The target is a RelE/ParE family toxin of a type II toxin-antitoxin system, from unclassified Candidatus Altiarchaeales: MFTIIPGPGAKKFLKNLNKKIRERILNKIRGLSENPRPIGSIKVVGEKDTYRIRIGDYRVLYEIYYDREIILVAKIDRRDRIYG

The starting binder is a 120-residue nanobody: QVQLQESGGGLVQAGGSLRLSCAASGRTDDIFNMAWFRQTPGKEREFVAAINIWLGLPLYADSVKGRLTISRGNAKNTVSLQMNVLKPDDTAVYYCAAETYSRGRITEYWGQGTQVTVSS

Computed backbone of the complex, before any changes:
């Protein structure tokens, strides 16, 4: 089982979200504890053990530290609905 | 620095219940995990339960599964341990612990402990 640590940016982002959306994202993050690379998780090229997962319009960037069984949730952001 | 204060310990008869509480104060924003440990005289400190403060994910020692429940409390950075169907073997000093994460470093903090005594 992996211990999940909230990065400060991720904590701040979630604090400002609608409760329903926040819980959807948190439920997906909780699943990383037992399965750090679920279906749909994409490895970030050029970064050691760093992955991204999508929940609707939101993206979660996380880092896996296998030695310590730790997952750091580094960033959460929203993809703009209008692609510029 | 983080300070931890346990409460709720005491004397109870076997089969009874107690609820322990632990409140964190000081620089608590970086706390990600809080836990309960216990220690009987002459033995090493034993893990009981932990909870991820951010996610609410609990973890239990096998010896306490089904009888003890850890949860986040009503107040921020507070956890409680609901202890049911208590046995004399549960008699111990119960310690609260917290872990913080900042700039790649995990730091542990400990409370002073609260005595739980389960009589036959």

Every structure and binding outcome here is a prediction about the interface, and none has been checked by experiment. Residues are numbered sequentially along each chain, not by an antibody scheme.

The site is largely hydrophobic. Target strands supply T3, I4, I5, P6, L72 and V73, while helices add L14, L26, I29 and the positively charged K11 and R30. From the binder's CDR2 loop, W54 nestles among the nonpolar side chains, L55 and L57 lie against target R30, and N52 hydrogen-bonds to the backbone of target I4. In CDR1, F32 covers target T3, I5 and P6, and D29 makes a backbone hydrogen bond with target K11. CDR3 places Y101 on target I5 and L72. Each round modifies the best design so far, called the parent sequence.

In round 1, swap in W54→F and the binder ends up with weaker predicted binding. The tryptophan touches target I4, P6, L14, L26, I29 and V73. The smaller phenylalanine picks up target K11 but lets go of I4, I29 and V73, suggesting that it fills the pocket less well in this setting. A new contact between binder I106 and target I5 does not make up the difference, and the parent sequence stays.

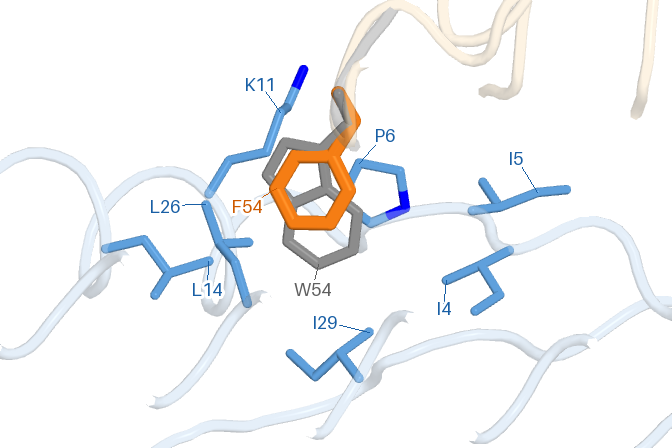
W54→F beside target I4, P6, L14, L26 and I29, with the old side chain gray, the new one orange and target residues blue. These views use one predicted model apiece and draw its polar contacts as dashes; some don't hold up in repeat predictions, and the text doesn't count them.

Were the binder to take on L57→W, as it does in round 2, the predicted result would be a large loss of binding. The leucine rests on target R30, whose long side chain offers a nonpolar stem beneath its charged tip. Tryptophan may be too bulky here, but the variant cannot be placed reliably on the target, so that remains a guess. The substitution is dropped.

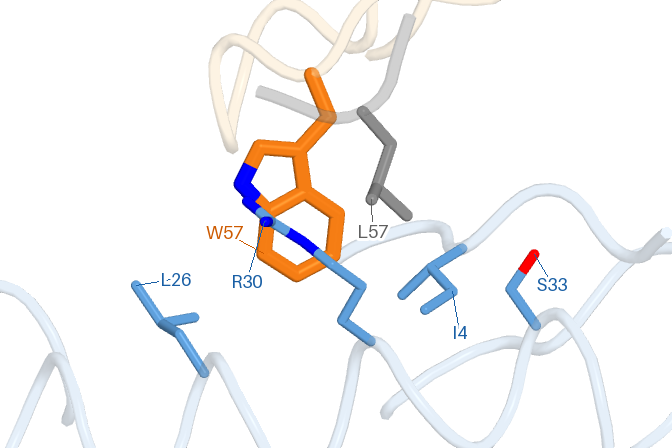
L57→W with target I4, L26, R30 and S33.

Round 3's variant, with I53→L, L55→V and E108→T, should bind more tightly than the parent sequence, according to the prediction. Binder positions 53 and 108 have no lasting contact with the target before or after. The shorter valine at 55 gives up target I29 but still touches I4 and R30 and keeps the backbone hydrogen bond to R30. Meanwhile, binder framework residue R72 no longer sits near target R30, which may relieve repulsion between the two positive charges. No single substitution can take the credit, and all three carry forward.

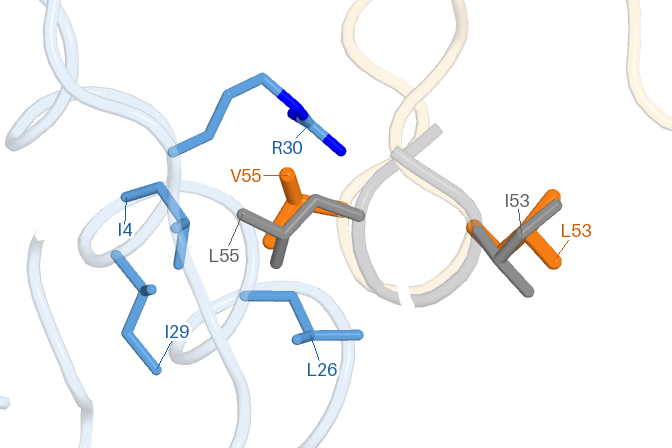
L55→V and I53→L with target I4, L26, I29 and R30.

In round 4, it seems from the modelling that the F32→Y, Y101→S and I106→R variant binds far less strongly than the parent sequence. Binder F32 and Y101 both lean on target I5, which binder I106 grazes. Adding a hydroxyl, removing a ring and introducing a charge plausibly spoils this nonpolar cover. No dependable complex emerges to show which matters most, and none is kept.

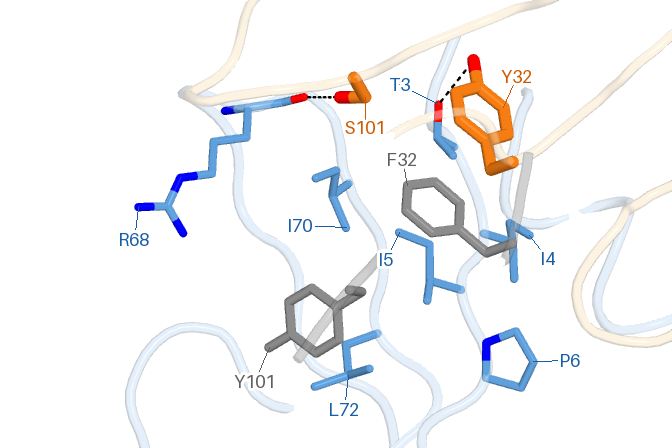
F32→Y and Y101→S with target T3, I5, P6 and L72.

The N52→T variant of round 5 shows sharply reduced predicted binding and is discarded. Asparagine's amide hydrogen-bonds to the backbone of target I4, an interaction that depends on distance and angle. Threonine is also polar, but it is shorter and branched, and probably cannot make the same bond. This one substitution is enough to leave the binder without a convincing position on the target.

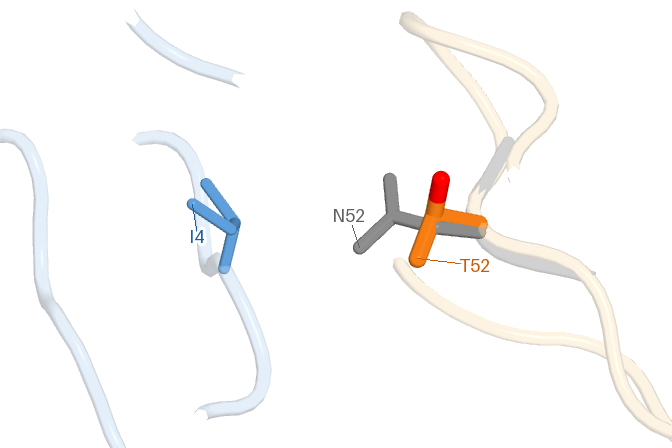
N52→T beside target I4, with the variant laid onto the parent's pose.

Round 6 makes a familiar change, W54→F, and the computed outcome is an improvement in binding. This time phenylalanine holds target I4, P6, L14, L26, I29 and V73, losing only the tryptophan's contact with A10. Since round 1, both flanking binder residues have changed, to L53 and V55, and they may let the smaller ring settle more fully into the pocket. A substitution's value can depend on the sequence around it. F54 joins the parent sequence.

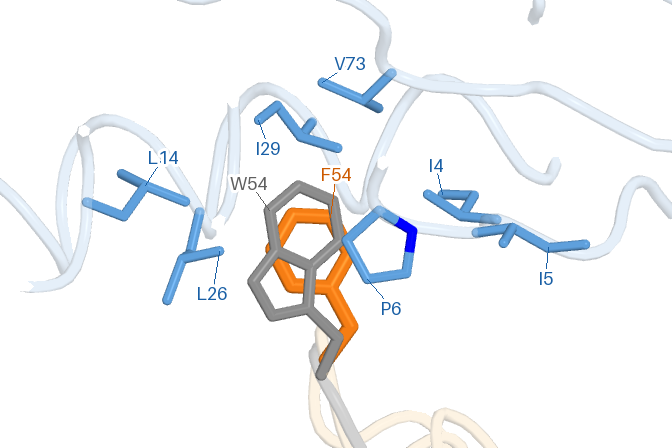
W54→F with target I4, P6, L14, L26, I29 and V73.

For round 7, swap in N52→S, P58→G and G104→R, and predicted binding ends up much weaker, with no trustworthy bound arrangement. In the parent, binder P58 has no steady target contact and G104 only brushes target R68. Serine may be too short for the bond to the target's I4 backbone, echoing round 5, though glycine could also loosen CDR2 and arginine adds bulk and charge. All three are left behind.

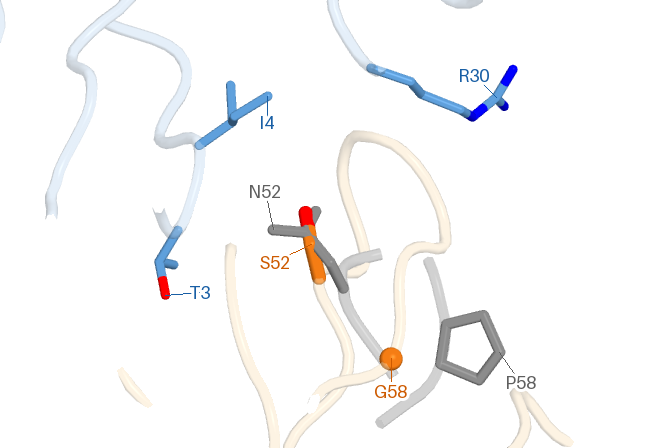
N52→S and P58→G with target T3, I4 and R30.

Were the binder to adopt round 8's N33→M, G56→D and L57→M, the expected result would be better binding. Flexible, unbranched M57 keeps the contact with target R30 and extends to S33. Binder D56 brings a negative charge to the edge of R30, although it hardly touches it, and binder M33 lightly meets target T3. Binder F54 also gains target I5. Any of these could contribute, and the three substitutions enter the parent sequence together.

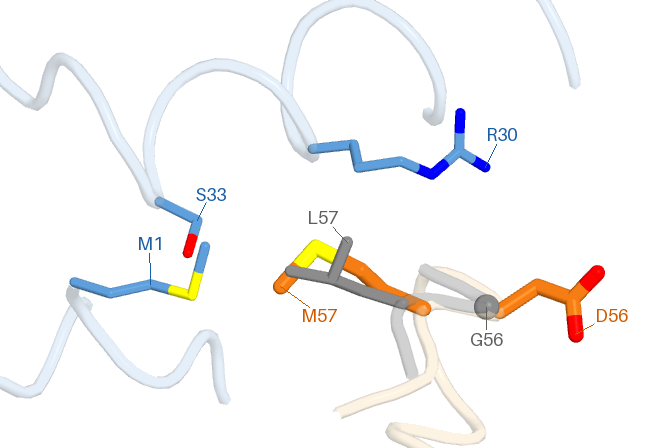
L57→M and G56→D with target M1, R30 and S33.

The F32→N variant in round 9 is predicted to bind far less tightly than the parent sequence. Phenylalanine spans target I5 and P6, whereas the small, polar asparagine reaches only I5. The effects spread, as binder M57 comes away from target R30 and binder I106 from target I5. The ring appears to help seat the whole binder, and F32 stays.

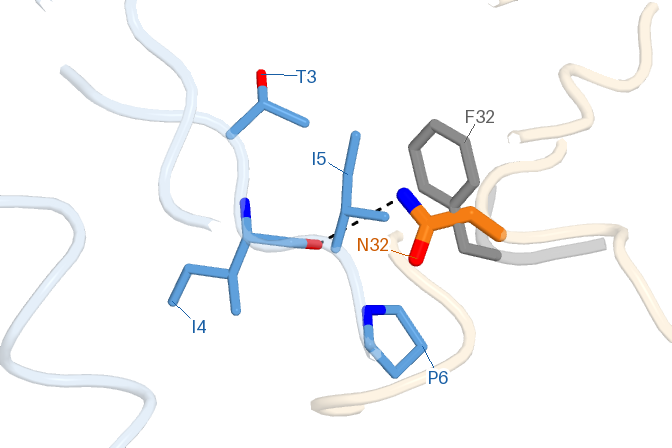
F32→N with target T3, I4, I5 and P6.

Round 10 combines F54→L, Y101→F and G104→R, and it seems from the prediction that this variant binds much less strongly. Leucine at 54 retains only target P6 and L26, and binder F32 slips off P6. Binder F101 still covers target I5 and L72, while R104 gains a salt bridge to target E63 and a hydrogen bond to target Y65. Those new polar interactions apparently cannot pay for an underfilled pocket, and the set is dropped.

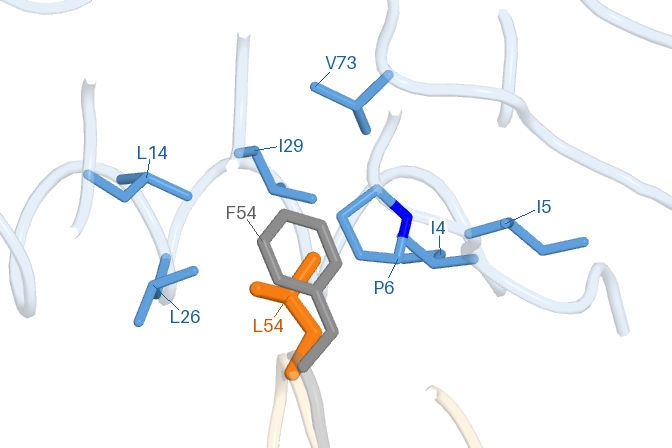
F54→L with target I4, I5, P6, L14, L26, I29 and V73.

Round 11's N52→K, F54→K and Y101→W variant shows greatly reduced computed binding. One lysine replaces the amide that bonds to target I4, and the other would bury a charge among the target's nonpolar side chains. Either could explain why no reliable complex forms, so little can be said about tryptophan at 101. The parent sequence stands.

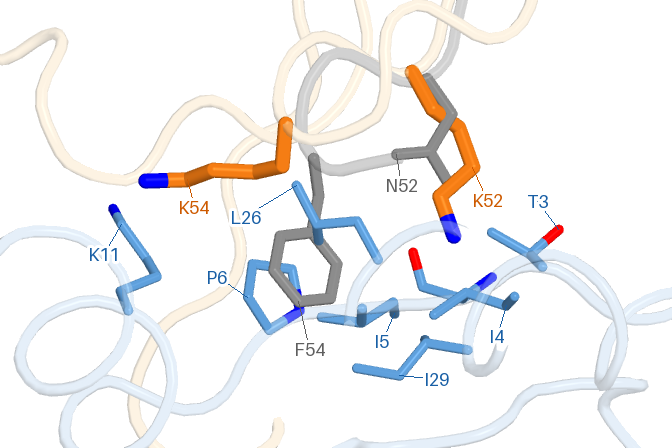
F54→K and N52→K laid onto the parent's pose, with target I4, P6, K11, L26 and I29.

Round 12 changes the binder by F54→Y, L59→F and Y101→D, and the predicted outcome is a steep decline in binding. Tyrosine would push a hydroxyl into the greasy pocket, and aspartate would replace the ring on target I5 and L72 with a charge. Binder L59 only skims target M1 in the parent. The variant's placement is too uncertain to separate these effects, and it is set aside.

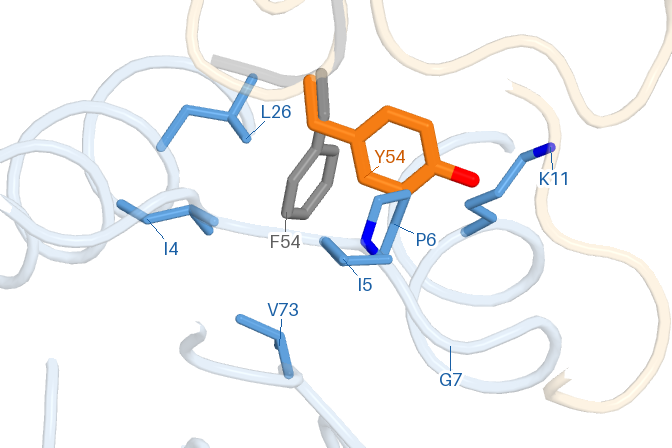
F54→Y laid onto the parent's pose, with target I4, P6, G7, L26 and V73.

Swap in F32→H, M33→F and F54→R for round 13, and the binder ends up far weaker in the prediction, without a well-defined docking position. Histidine makes the cover over target I5 and P6 more polar, phenylalanine adds bulk near target T3, and arginine brings a charge to the hydrophobic pocket. The last looks especially costly, but it is not tested alone. Nothing carries forward.

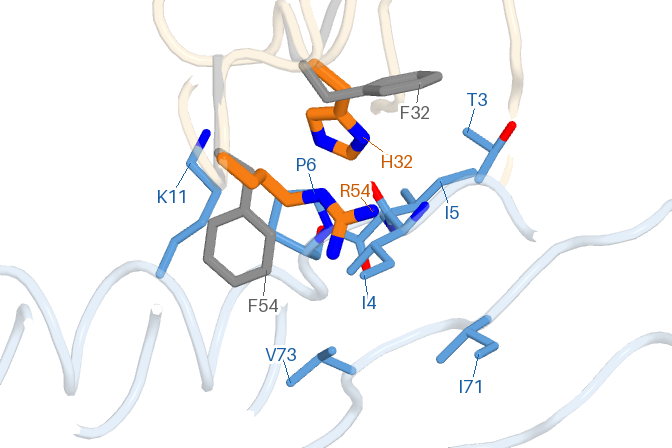
F54→R and F32→H laid onto the parent's pose, with target T3, I4, I5, P6 and V73.

Were the binder to take on D56→R, the substitution in round 14, the modelled result would be a loss of binding. Aspartate sits at the fringe of target R30, while the longer arginine ends up near target R22. Repulsion between like charges is the likely cause, and D56 remains.

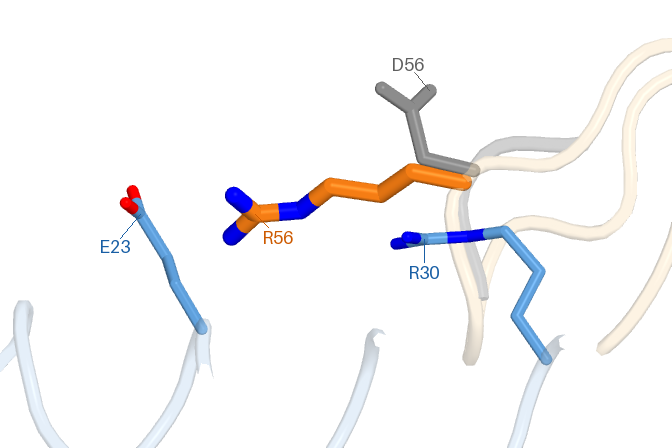
D56→R with target E23 and R30.

Round 15's variant, carrying D30→Q, F54→W and L59→I, is expected to bind much less tightly than the parent sequence. Tryptophan still makes broad contact, adding target A10 and K11 but losing L26, and binder V55 parts from target I4. Binder Q30 loses the aspartate's faint contact with target K11, while I59 grazes target M1 as leucine does. The larger ring may shift the loop, but these modest differences do not fully explain so large a drop. The variant is not kept.

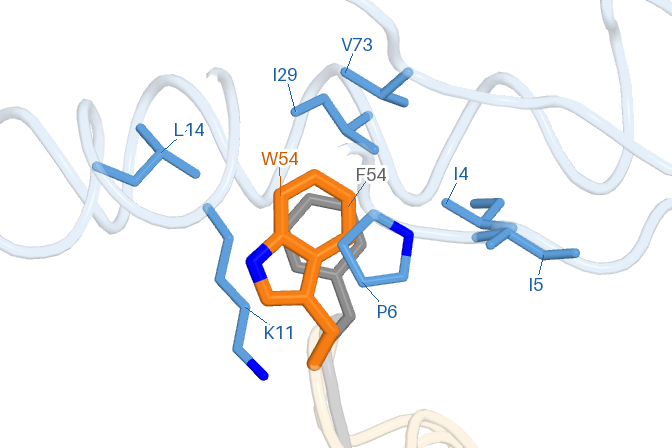
F54→W with target I4, P6, K11, L14, I29 and V73.

In round 16, it seems that the F54→W, V55→D and M57→D variant binds far less strongly in the modelling, and it too is discarded. Two aspartates near target R30 might look attractive, but binder V55 and M57 offer nonpolar contact to that arginine and to target I4 and S33, respectively. Short, charged side chains are probably poor replacements. With no credible bound structure, their effect cannot be separated from the tryptophan's.

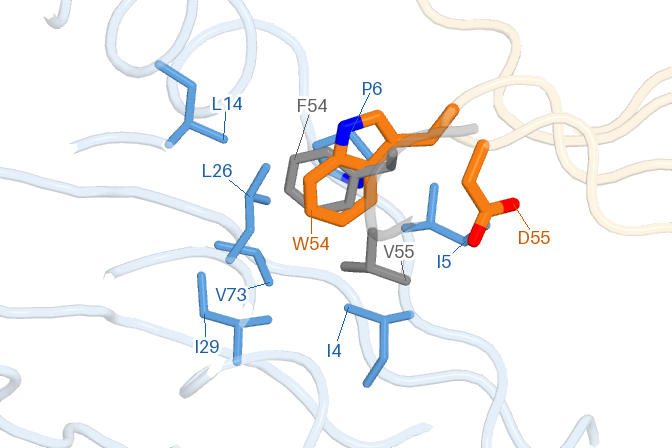
F54→W and V55→D with target I4, P6, L14, L26, I29 and V73.

The best design overall comes from round 8 and is predicted to bind far better than the starting nanobody, with a confidently modelled interface. It carries N33→M, I53→L, W54→F, L55→V, G56→D, L57→M and E108→T.

Its sequence is: QVQLQESGGGLVQAGGSLRLSCAASGRTDDIFMMAWFRQTPGKEREFVAAINLFVDMPLYADSVKGRLTISRGNAKNTVSLQMNVLKPDDTAVYYCAAETYSRGRITTYWGQGTQVTVSS

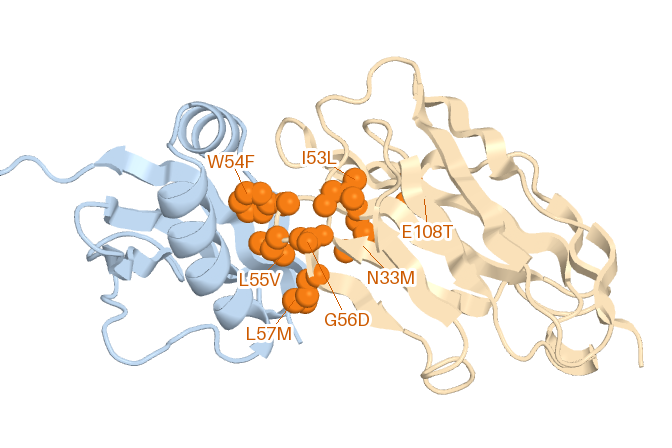
The final complex, with the target pale blue, the binder pale orange and side chains that differ from the start as orange spheres.

Against this target, the predictions favor a well-fitted hydrophobic interface centered on CDR2. Binder position 54 needs a nonpolar aromatic ring for the pocket lined by target I4, P6, L14, L26, I29 and V73, with phenylalanine preferred once L53, V55 and T108 are in place. Binder N52 supplies a hydrogen bond to the target backbone, and D29 keeps its backbone bond with target K11. Binder F32 and Y101 lay rings across the target strands, helped by I106. Around target R30, the favored binder combination is a compact V55 and a flexible M57, with aspartate rather than arginine between them.

The predictions argue against replacing binder N52, putting a small polar residue at 32 or crowding 57 with tryptophan. Less directly, because the evidence comes from combined substitutions, they also discourage leucine or polar and charged groups at 54, acids at 55 and 57, and removing the ring at 101.